The target was a cupin from Halogeometricum borinquense.

Target sequence: MSDTEPVVKRAGDIEYESVGAAEGMSKGVLLNADDGAPNFAIRRFVLEPGATVPKHTNDVEHEQYVLSGKYTVGIDDEEYEVAAGDSLFIPGGVIHWYRNDSDVEGTFLCAVPNGDDTIQVLDEE

Starting minibinder: HIDFERLAAARSEPEIRRAFRRLLAYVFQNFPRMGRAERRRIVRVLERMLEHATSPENRRFILLLIEAVRRGRINVRDFL

Folding the sequences together gives this model.
Amino acid sequence: MSDTEPVVKRAGDIEYESVGAAEGMSKGVLLNADDGAPNFAIRRFVLEPGATVPKHTNDVEHEQYVLSGKYTVGIDDEEYEVAAGDSLFIPGGVIHWYRNDSDVEGTFLCAVPNGDDTIQVLDEE
Amino acid sequence: HIDFERLAAARSEPEIRRAFRRLLAYVFQNFPRMGRAERRRIVRVLERMLEHATSPENRRFILLLIEAVRRGRINVRDFL
């Protein structure tokens, strides 16, 4: 049980990368299994002004906390304007999307369980 | 509606990024019901994008999606 070491990562050491699915969105992986965290990952996302993220689902749930800015989140057939301090829960399998119509950057934390987050073909022989 | 031939015609890095994102959005929404023929067609479109992609980031995402489509399963975290 003593093989896992505590870790503190400094904000300036997090590498942010553009995501493949959206223009104007970037992701920083704050903590995950590579750091020894066994149960879930914490990621920080940046939505630049004008960013749109297409409709998608995830196999796993997402818990989010808005750090800064204001933007729109679509969840199923409803739209929500979210702002700094708001919390979101998106169940696995639920269609969602994002749009930052404001002139300021939006940022949020996203916690996700470890394990598969996949879309699979349904009936393949 | 998606026009695979138009997507495969992308040549500059910005065109390839836009075409890739359009294709990925289509795949996210349609993959569970996508048959083998359509999956092979999508791989061919991605391979044509890869022939012209020079950005390491664009090449990485294209290669990830090719592998995912061939295997019949996509890890969403590779792209979000």

All structures and outcomes here were computed, and every statement about binding is a prediction that no experiment has tested.

## Mutant 1

The binder's Phe61 was changed to Asn, Gly72 to Phe and Leu80 to Glu. Phe61 had rested on the target's Val19 and Gly20, and Gly72 had hydrogen-bonded to its Val121, backbone to backbone. Leu80 had lain against target Ala21 and His56, its backbone bonding to Lys27 and Arg43.

Predicted affinity fell steeply, and no reliable binding mode emerged. Polar replacements probably sacrificed hydrophobic contact, while losing glycine may have strained its loop.

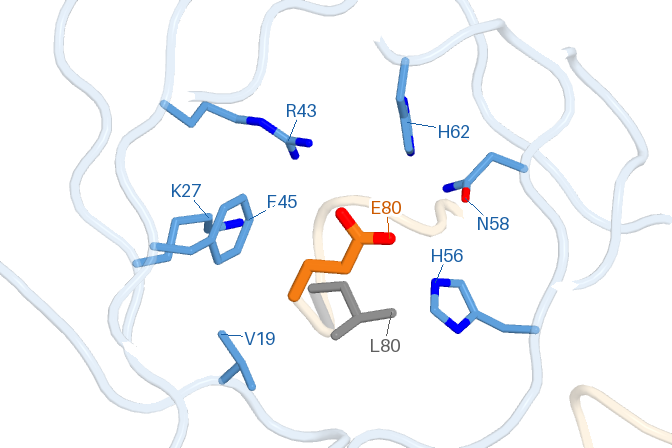
Leu80 to Glu, overlaid on the earlier pose, with the old side chain gray, the new one orange and target residues, including Lys27, Arg43 and His56, blue. Only one of the repeated predictions is pictured each time, with dashes for its possible hydrogen bonds; the text counts only contacts that most of the models share.

## Mutant 2

Pro32 became Ile and Phe79 became Leu. The proline had touched the target's Ile119 and Leu122, sharing a backbone hydrogen bond with the latter. Phe79 had bonded to the backbone of target Gly20 and Ala21.

The modelled interface deteriorated, leaving the binder's placement uncertain. Both residues sat in loops, whose shape may have depended on these side chains.

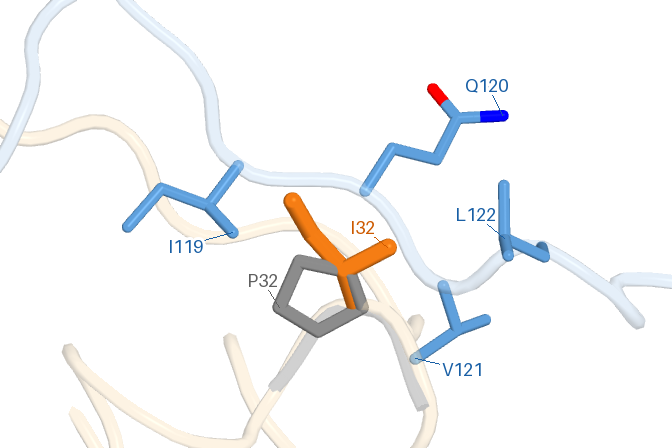
Pro32 to Ile, with target residues Ile119 through Leu122.

## Mutant 3

The swaps were Arg21 to Tyr, Arg39 to Leu and Arg73 to Glu. These arginines had formed salt bridges with the target's Glu23, Glu124 and Asp116, respectively, and also leaned on nearby residues.

Predicted affinity fell, and the complex could not be modelled with confidence. Removing positive charge opposite acidic residues was a plausible cause, especially as Glu73 could have repelled target Asp116.

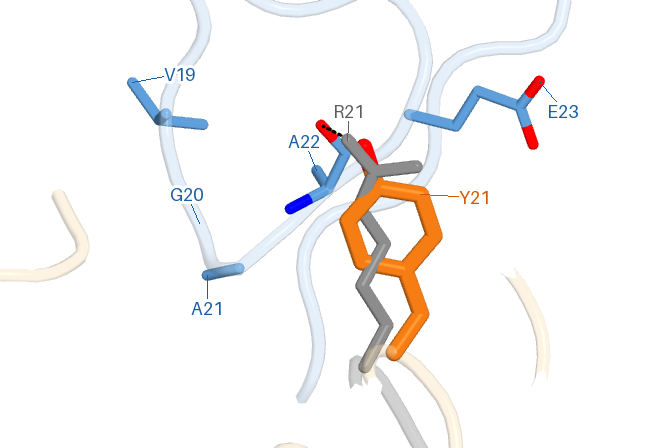
Arg21 to Tyr, beside target Ala21, Ala22 and Glu23.

## Mutant 4

Gln29 went to Leu and Val76 to Ile. Gln29, in the second helix, had only grazed the target's Lys55. Val76, in a loop, had contacted target Asp117 and Ile119, with a backbone hydrogen bond to Asp117.

The modelled interface improved, and this mutant replaced the starting design as the incumbent. Leu29 settled against target Lys55, while Ile76 kept valine's partners. Binder Leu80 also reached target Val53, though binder Arg21 lost its bond to target Ala22. Leucine may have suited the hydrocarbon stem of lysine, but neither swap was tested alone.

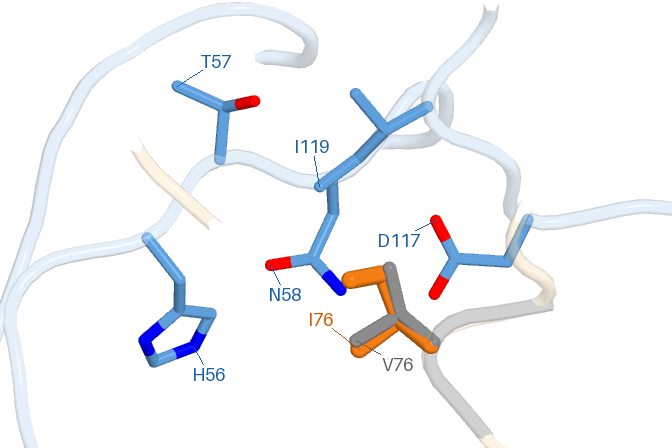
Val76 to Ile, near target His56, Asp117 and Ile119.

## Mutant 5

Arg39 was swapped to Phe and Phe79 to Asp. In the incumbent, Arg39 lay against the target's Val121, and Phe79 held the backbone of its Gly20 and Ala21.

A large fall in predicted affinity followed, with no dependable docking. Both swaps made the binder more negative, which probably suited this acidic target poorly.

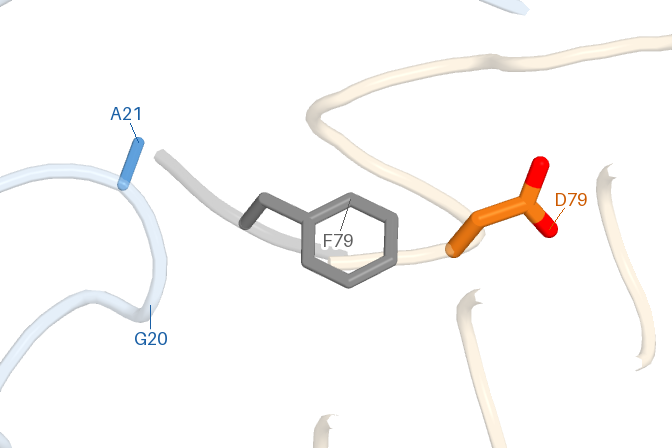
Phe79 to Asp, overlaid on the earlier pose beside target Gly20 and Ala21.

## Mutant 6

Ile76 became Leu and Leu80 became Asp. Ile76 had adjoined the target's Asp117 and Ile119. Leu80 had nestled among target Ala21, Val53 and His56, bonding through its backbone to Lys27.

The modelled interface deteriorated severely, and the binder had no convincing position. As in mutant 1, an acid had replaced the terminal leucine, suggesting that this site preferred a hydrophobic group. The altered branching at position 76 may also have mattered.

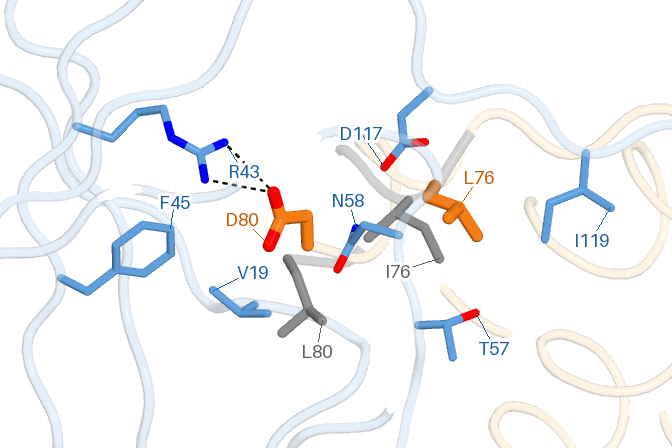
Leu80 to Asp and Ile76 to Leu, with target Val19, Arg43, Phe45, Asp117 and Ile119.

## Mutant 7

This mutant carried Leu24 to Phe and Ile74 to Val. Leu24, in the second helix, had touched the target's Ala21, while Ile74, in the binder's short strand, had paired with the backbone of target Ile119.

Predicted affinity fell sharply. Both new residues kept those interactions, but binder Ala25, Phe28 and Leu29 lost target Pro54, Ala21 and Lys55, respectively. Phe28 instead met target Thr57 and Ile119, and binder Glu57 bonded to target Ser18. The bulky ring at position 24 may have displaced the helix.

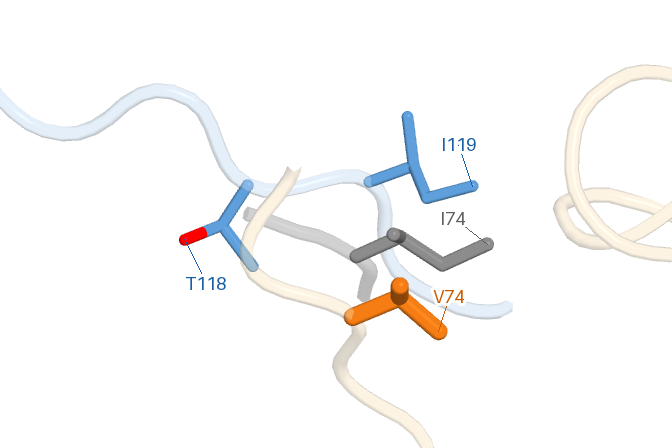
Ile74 to Val, beside target Thr118 and Ile119.

## Mutant 8

Phe20 was changed to Leu, Leu29 to Ala and Arg73 to Leu. Phe20 had brushed the target's Gly20, Leu29 had rested on its Lys55, and Arg73 had formed a salt bridge with its Asp116.

The modelled interface deteriorated greatly, and no trustworthy arrangement was found. Alanine was probably too short to reach the lysine, and leucine offered the aspartate no countercharge.

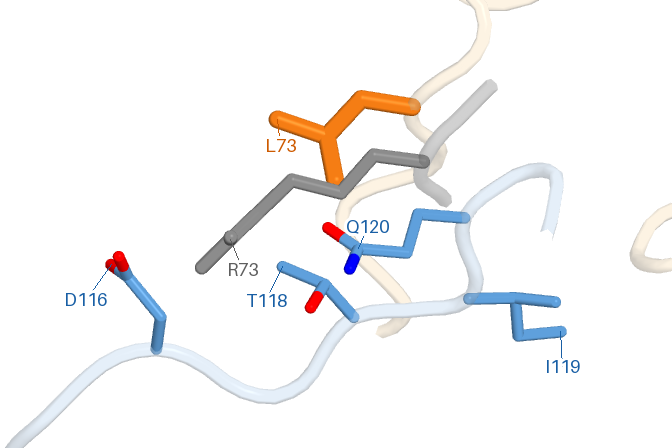
Arg73 to Leu, with target Asp116, Thr118 and Gln120.

## Mutant 9

Phe4 went to Tyr and Leu24 to Met. Phe4, in the first helix, had made no lasting contact with the target, whereas Leu24 had touched target Ala21.

Predicted affinity rose, making this the incumbent. Tyr4 stayed clear of the target, and Met24 remained on target Ala21. Binder Phe20 closed onto target Gly20, while binder Leu80 left target Val53. Flexible methionine may have fitted where the rigid ring of mutant 7 had not, although Tyr4 could have helped indirectly.

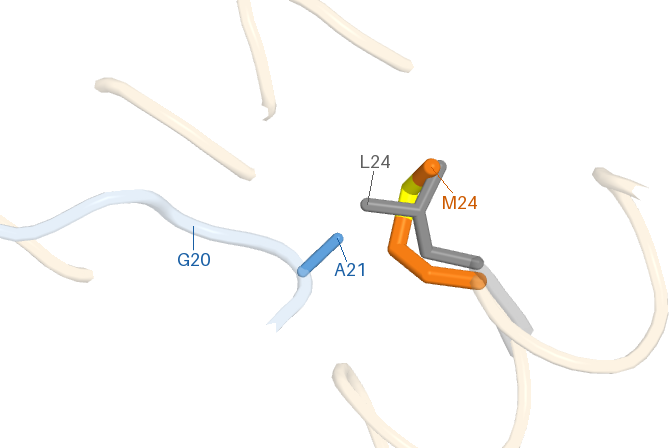
Leu24 to Met, next to target Gly20 and Ala21.

## Mutant 10

The swaps were Ala25 to Glu, Phe28 to Met and Arg77 to Tyr. Ala25 had faced the target's Pro54, and Phe28 had covered its Ala21, Pro54 and His56. Arg77, though close to the like-charged target Arg43, had touched Val112, hydrogen-bonded to Lys27 and Pro113, and formed a salt bridge with Asp117.

The modelled interface deteriorated markedly. Tyr77 lay against target Val112, Asp116 and Asp117 but lacked the salt bridge and the Pro113 bond. Met28 missed target Pro54, and binder Phe20 left target Gly20. New hydrogen bonds, from binder Glu25 to target Lys55 and from binder Asn75 to target Asp116 and Asp117, apparently could not compensate.

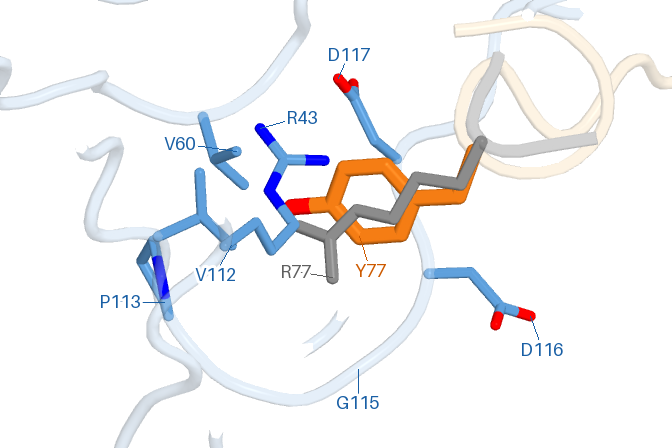
Arg77 to Tyr, among target Arg43, Val112, Pro113 and Asp117.

## Mutant 11

Arg21 became Met, Phe28 became Asp and Arg77 became Phe. Arg21 had stretched along the target's Ala21, Ala22 and Glu23. Phe28 had spanned target Ala21, Pro54 and His56, and Arg77 had engaged target Lys27, Val112, Pro113 and Asp117.

Predicted affinity fell a long way, and the binding mode became doubtful. Aspartate was probably a poor cover for a largely nonpolar patch, and another aromatic residue at position 77 again gave up arginine's charge.

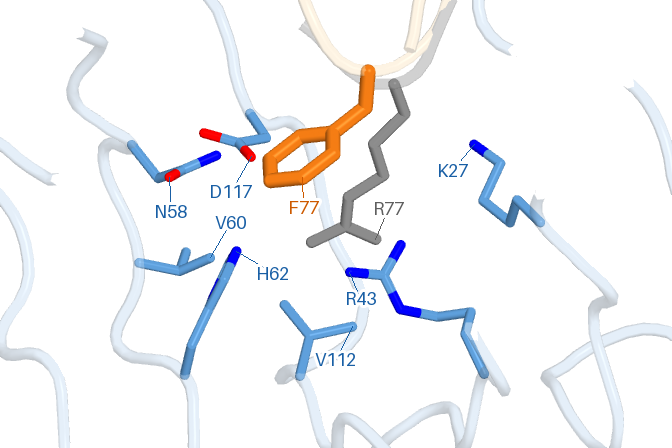
Arg77 to Phe, overlaid on the earlier pose near target Lys27, Arg43, Val112 and Asp117.

## Mutant 12

Ala25 was swapped to Met and Phe28 to Ile. Both helix residues had touched the target's Pro54, and Phe28 had also reached its Ala21 and His56.

Although both replacements were hydrophobic, the modelled interface deteriorated drastically, with no credible placement. Shape was the likely issue: methionine may have crowded the proline, and isoleucine lacked phenylalanine's broad face.

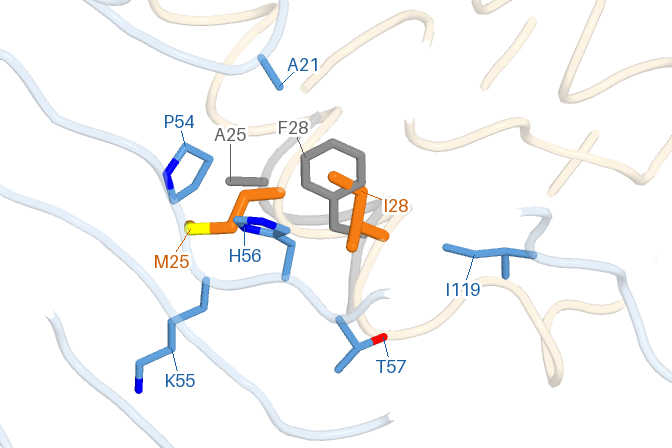
Phe28 to Ile and Ala25 to Met, with target Ala21, Pro54, Lys55 and His56.

## Mutant 13

Phe20 went to His, Leu29 to Ile and Phe79 to Val. Phe20 had rested on the target's Gly20 and Leu29 on its Lys55, while Phe79 had bonded to the backbone of its Gly20 and Ala21.

There was a steep fall in predicted affinity. His20 only skimmed target Gly20, and Val79 bonded to Ala21 alone. Ile29 kept target Lys55 and added Ile95, and binder Arg17 bonded to target Ala22, but a looser hold on the glycine seemed to outweigh these gains.

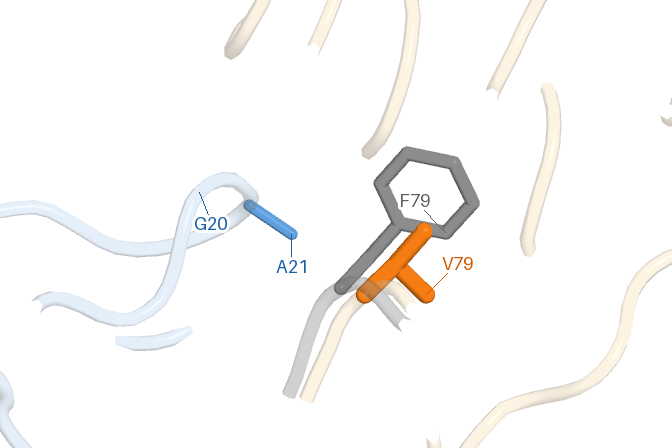
Phe79 to Val, beside target Gly20 and Ala21.

## Mutant 14

This mutant combined Val27 to Leu, Met34 to Ala and Ile74 to Leu. Val27, in the second helix, had no persistent target contact, and Met34, in a loop, had scarcely reached target Val121. Ile74 had paired with the backbone of target Ile119.

The modelled interface improved, and the mutant became the incumbent. Leu74 kept the pairing and added side-chain contact with target Ile119, which Leu27 also grazed. Ala34 lightly touched target Val121 and Asp123, while binder Phe31 lost target Gln120. Closer hydrophobic enclosure of Ile119 was a likely explanation, though no single swap could be credited.

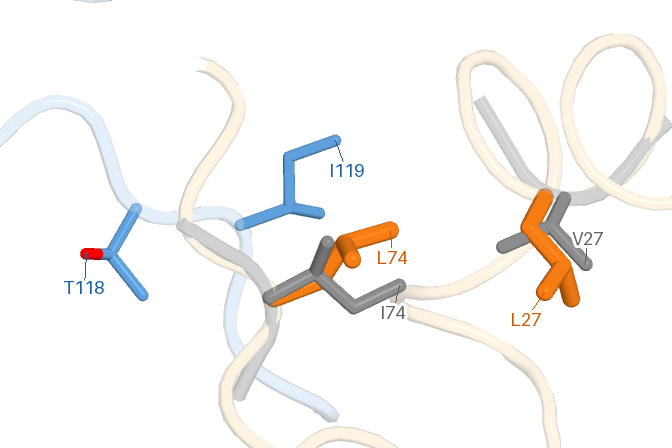
Ile74 to Leu and Val27 to Leu, near target Thr118 and Ile119.

## Mutant 15

Pro32 was changed to Ile, Phe61 to Leu and Arg73 to Asn. Pro32 had touched the target's Ile119 and Leu122, and Phe61 its Val19 and Gly20. Arg73 had lain along target Thr118 and Gln120, hydrogen-bonding to Gln120 and forming a salt bridge with Asp116.

Predicted affinity fell. Ile32 kept target Leu122 but lost Ile119, Leu61 lost Val19, and Asn73 retained the Gln120 bond without the salt bridge. Binder Phe20 also left target Gly20. These losses probably outweighed new contacts from binder Asn75 to target Thr118 and binder Leu80 to target Val19.

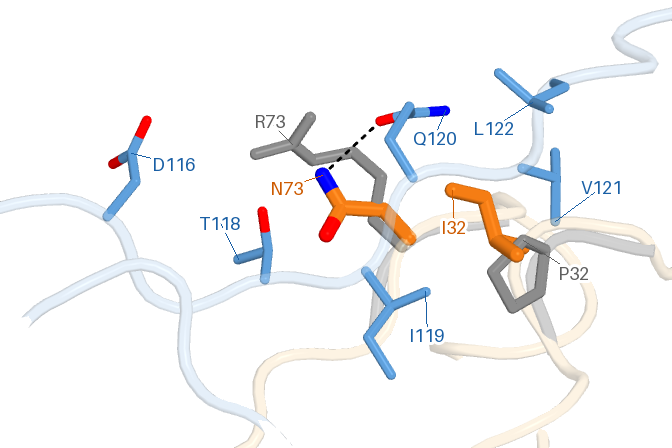
Pro32 to Ile and Arg73 to Asn, with target Asp116, Ile119, Gln120 and Leu122.

## Mutant 16

Glu57 became Lys and Ile76 returned to Val. Glu57, in the fourth helix, had just reached the target's Ser18. Ile76 had contacted target Asp117 and Ile119.

Predicted affinity was essentially unchanged, so the incumbent stayed. Lys57 hydrogen-bonded to target Ser18. Val76 kept its backbone bond to target Asp117 but leaned only on Ile119. Either both swaps mattered little or their effects cancelled.

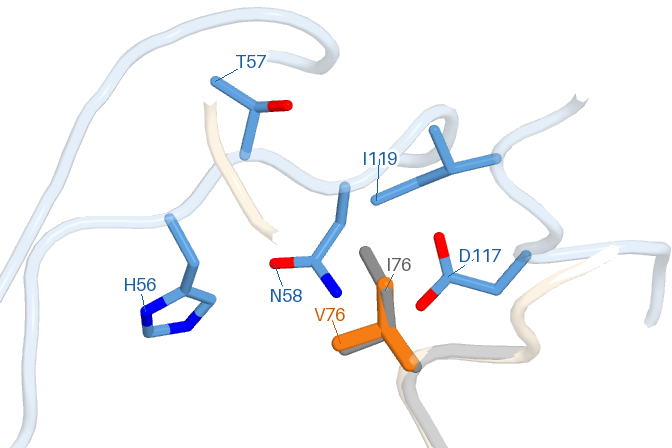
Ile76 to Val, near target His56, Asp117 and Ile119.

## What the predictions favored

Mutant 14 was the best design overall, with a confidently modelled interface and predicted affinity far above that of the start. It carried Tyr4, Met24, Leu27, Leu29, Ala34, Leu74 and Ile76.

Final sequence: HIDYERLAAARSEPEIRRAFRRLMAYLFLNFPRAGRAERRRIVRVLERMLEHATSPENRRFILLLIEAVRRGRLNIRDFL

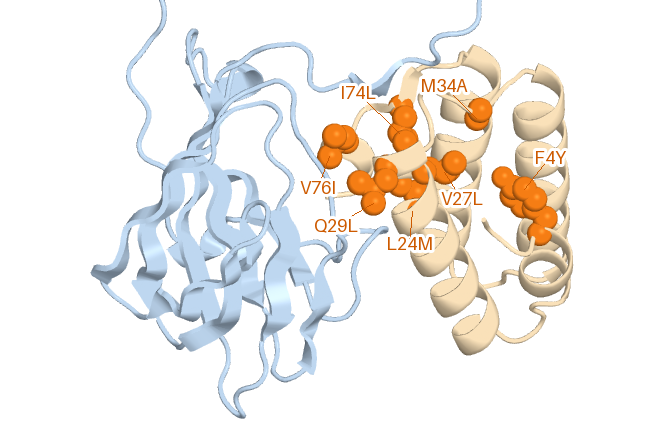
The final complex, with the target pale blue, the binder pale orange and side chains that differ from the start as orange spheres.

Because swaps always came in groups, the preferences at individual positions remained inferences. The predictions favored a binder that held the target's Asp117 to Leu122 stretch through backbone hydrogen bonds from positions 32, 72, 74 and 76. Hydrophobic side chains gathered around target Ile119: Phe31, Pro32, Leu74 and either Ile or Val at 76.

Target Val19 to Ala21 was best served by the binder's Phe20, Phe61, flexible Met24 and the backbone of Phe79. Target Val53 to His56 suited a small residue at binder position 25, a broad aromatic ring at 28 and leucines at 29 and 80. Binder arginines at 21, 60, 73 and 77 matched target Glu23, Glu17, Asp116 and Asp117, respectively.

The predictions argued against acids at binder positions 28, 79 and 80, large side chains at 24 or 25 that could crowd the helix, and giving up the interface arginines or phenylalanines. They favored modest, mostly hydrophobic adjustments that preserved the backbone pairing and the salt bridges.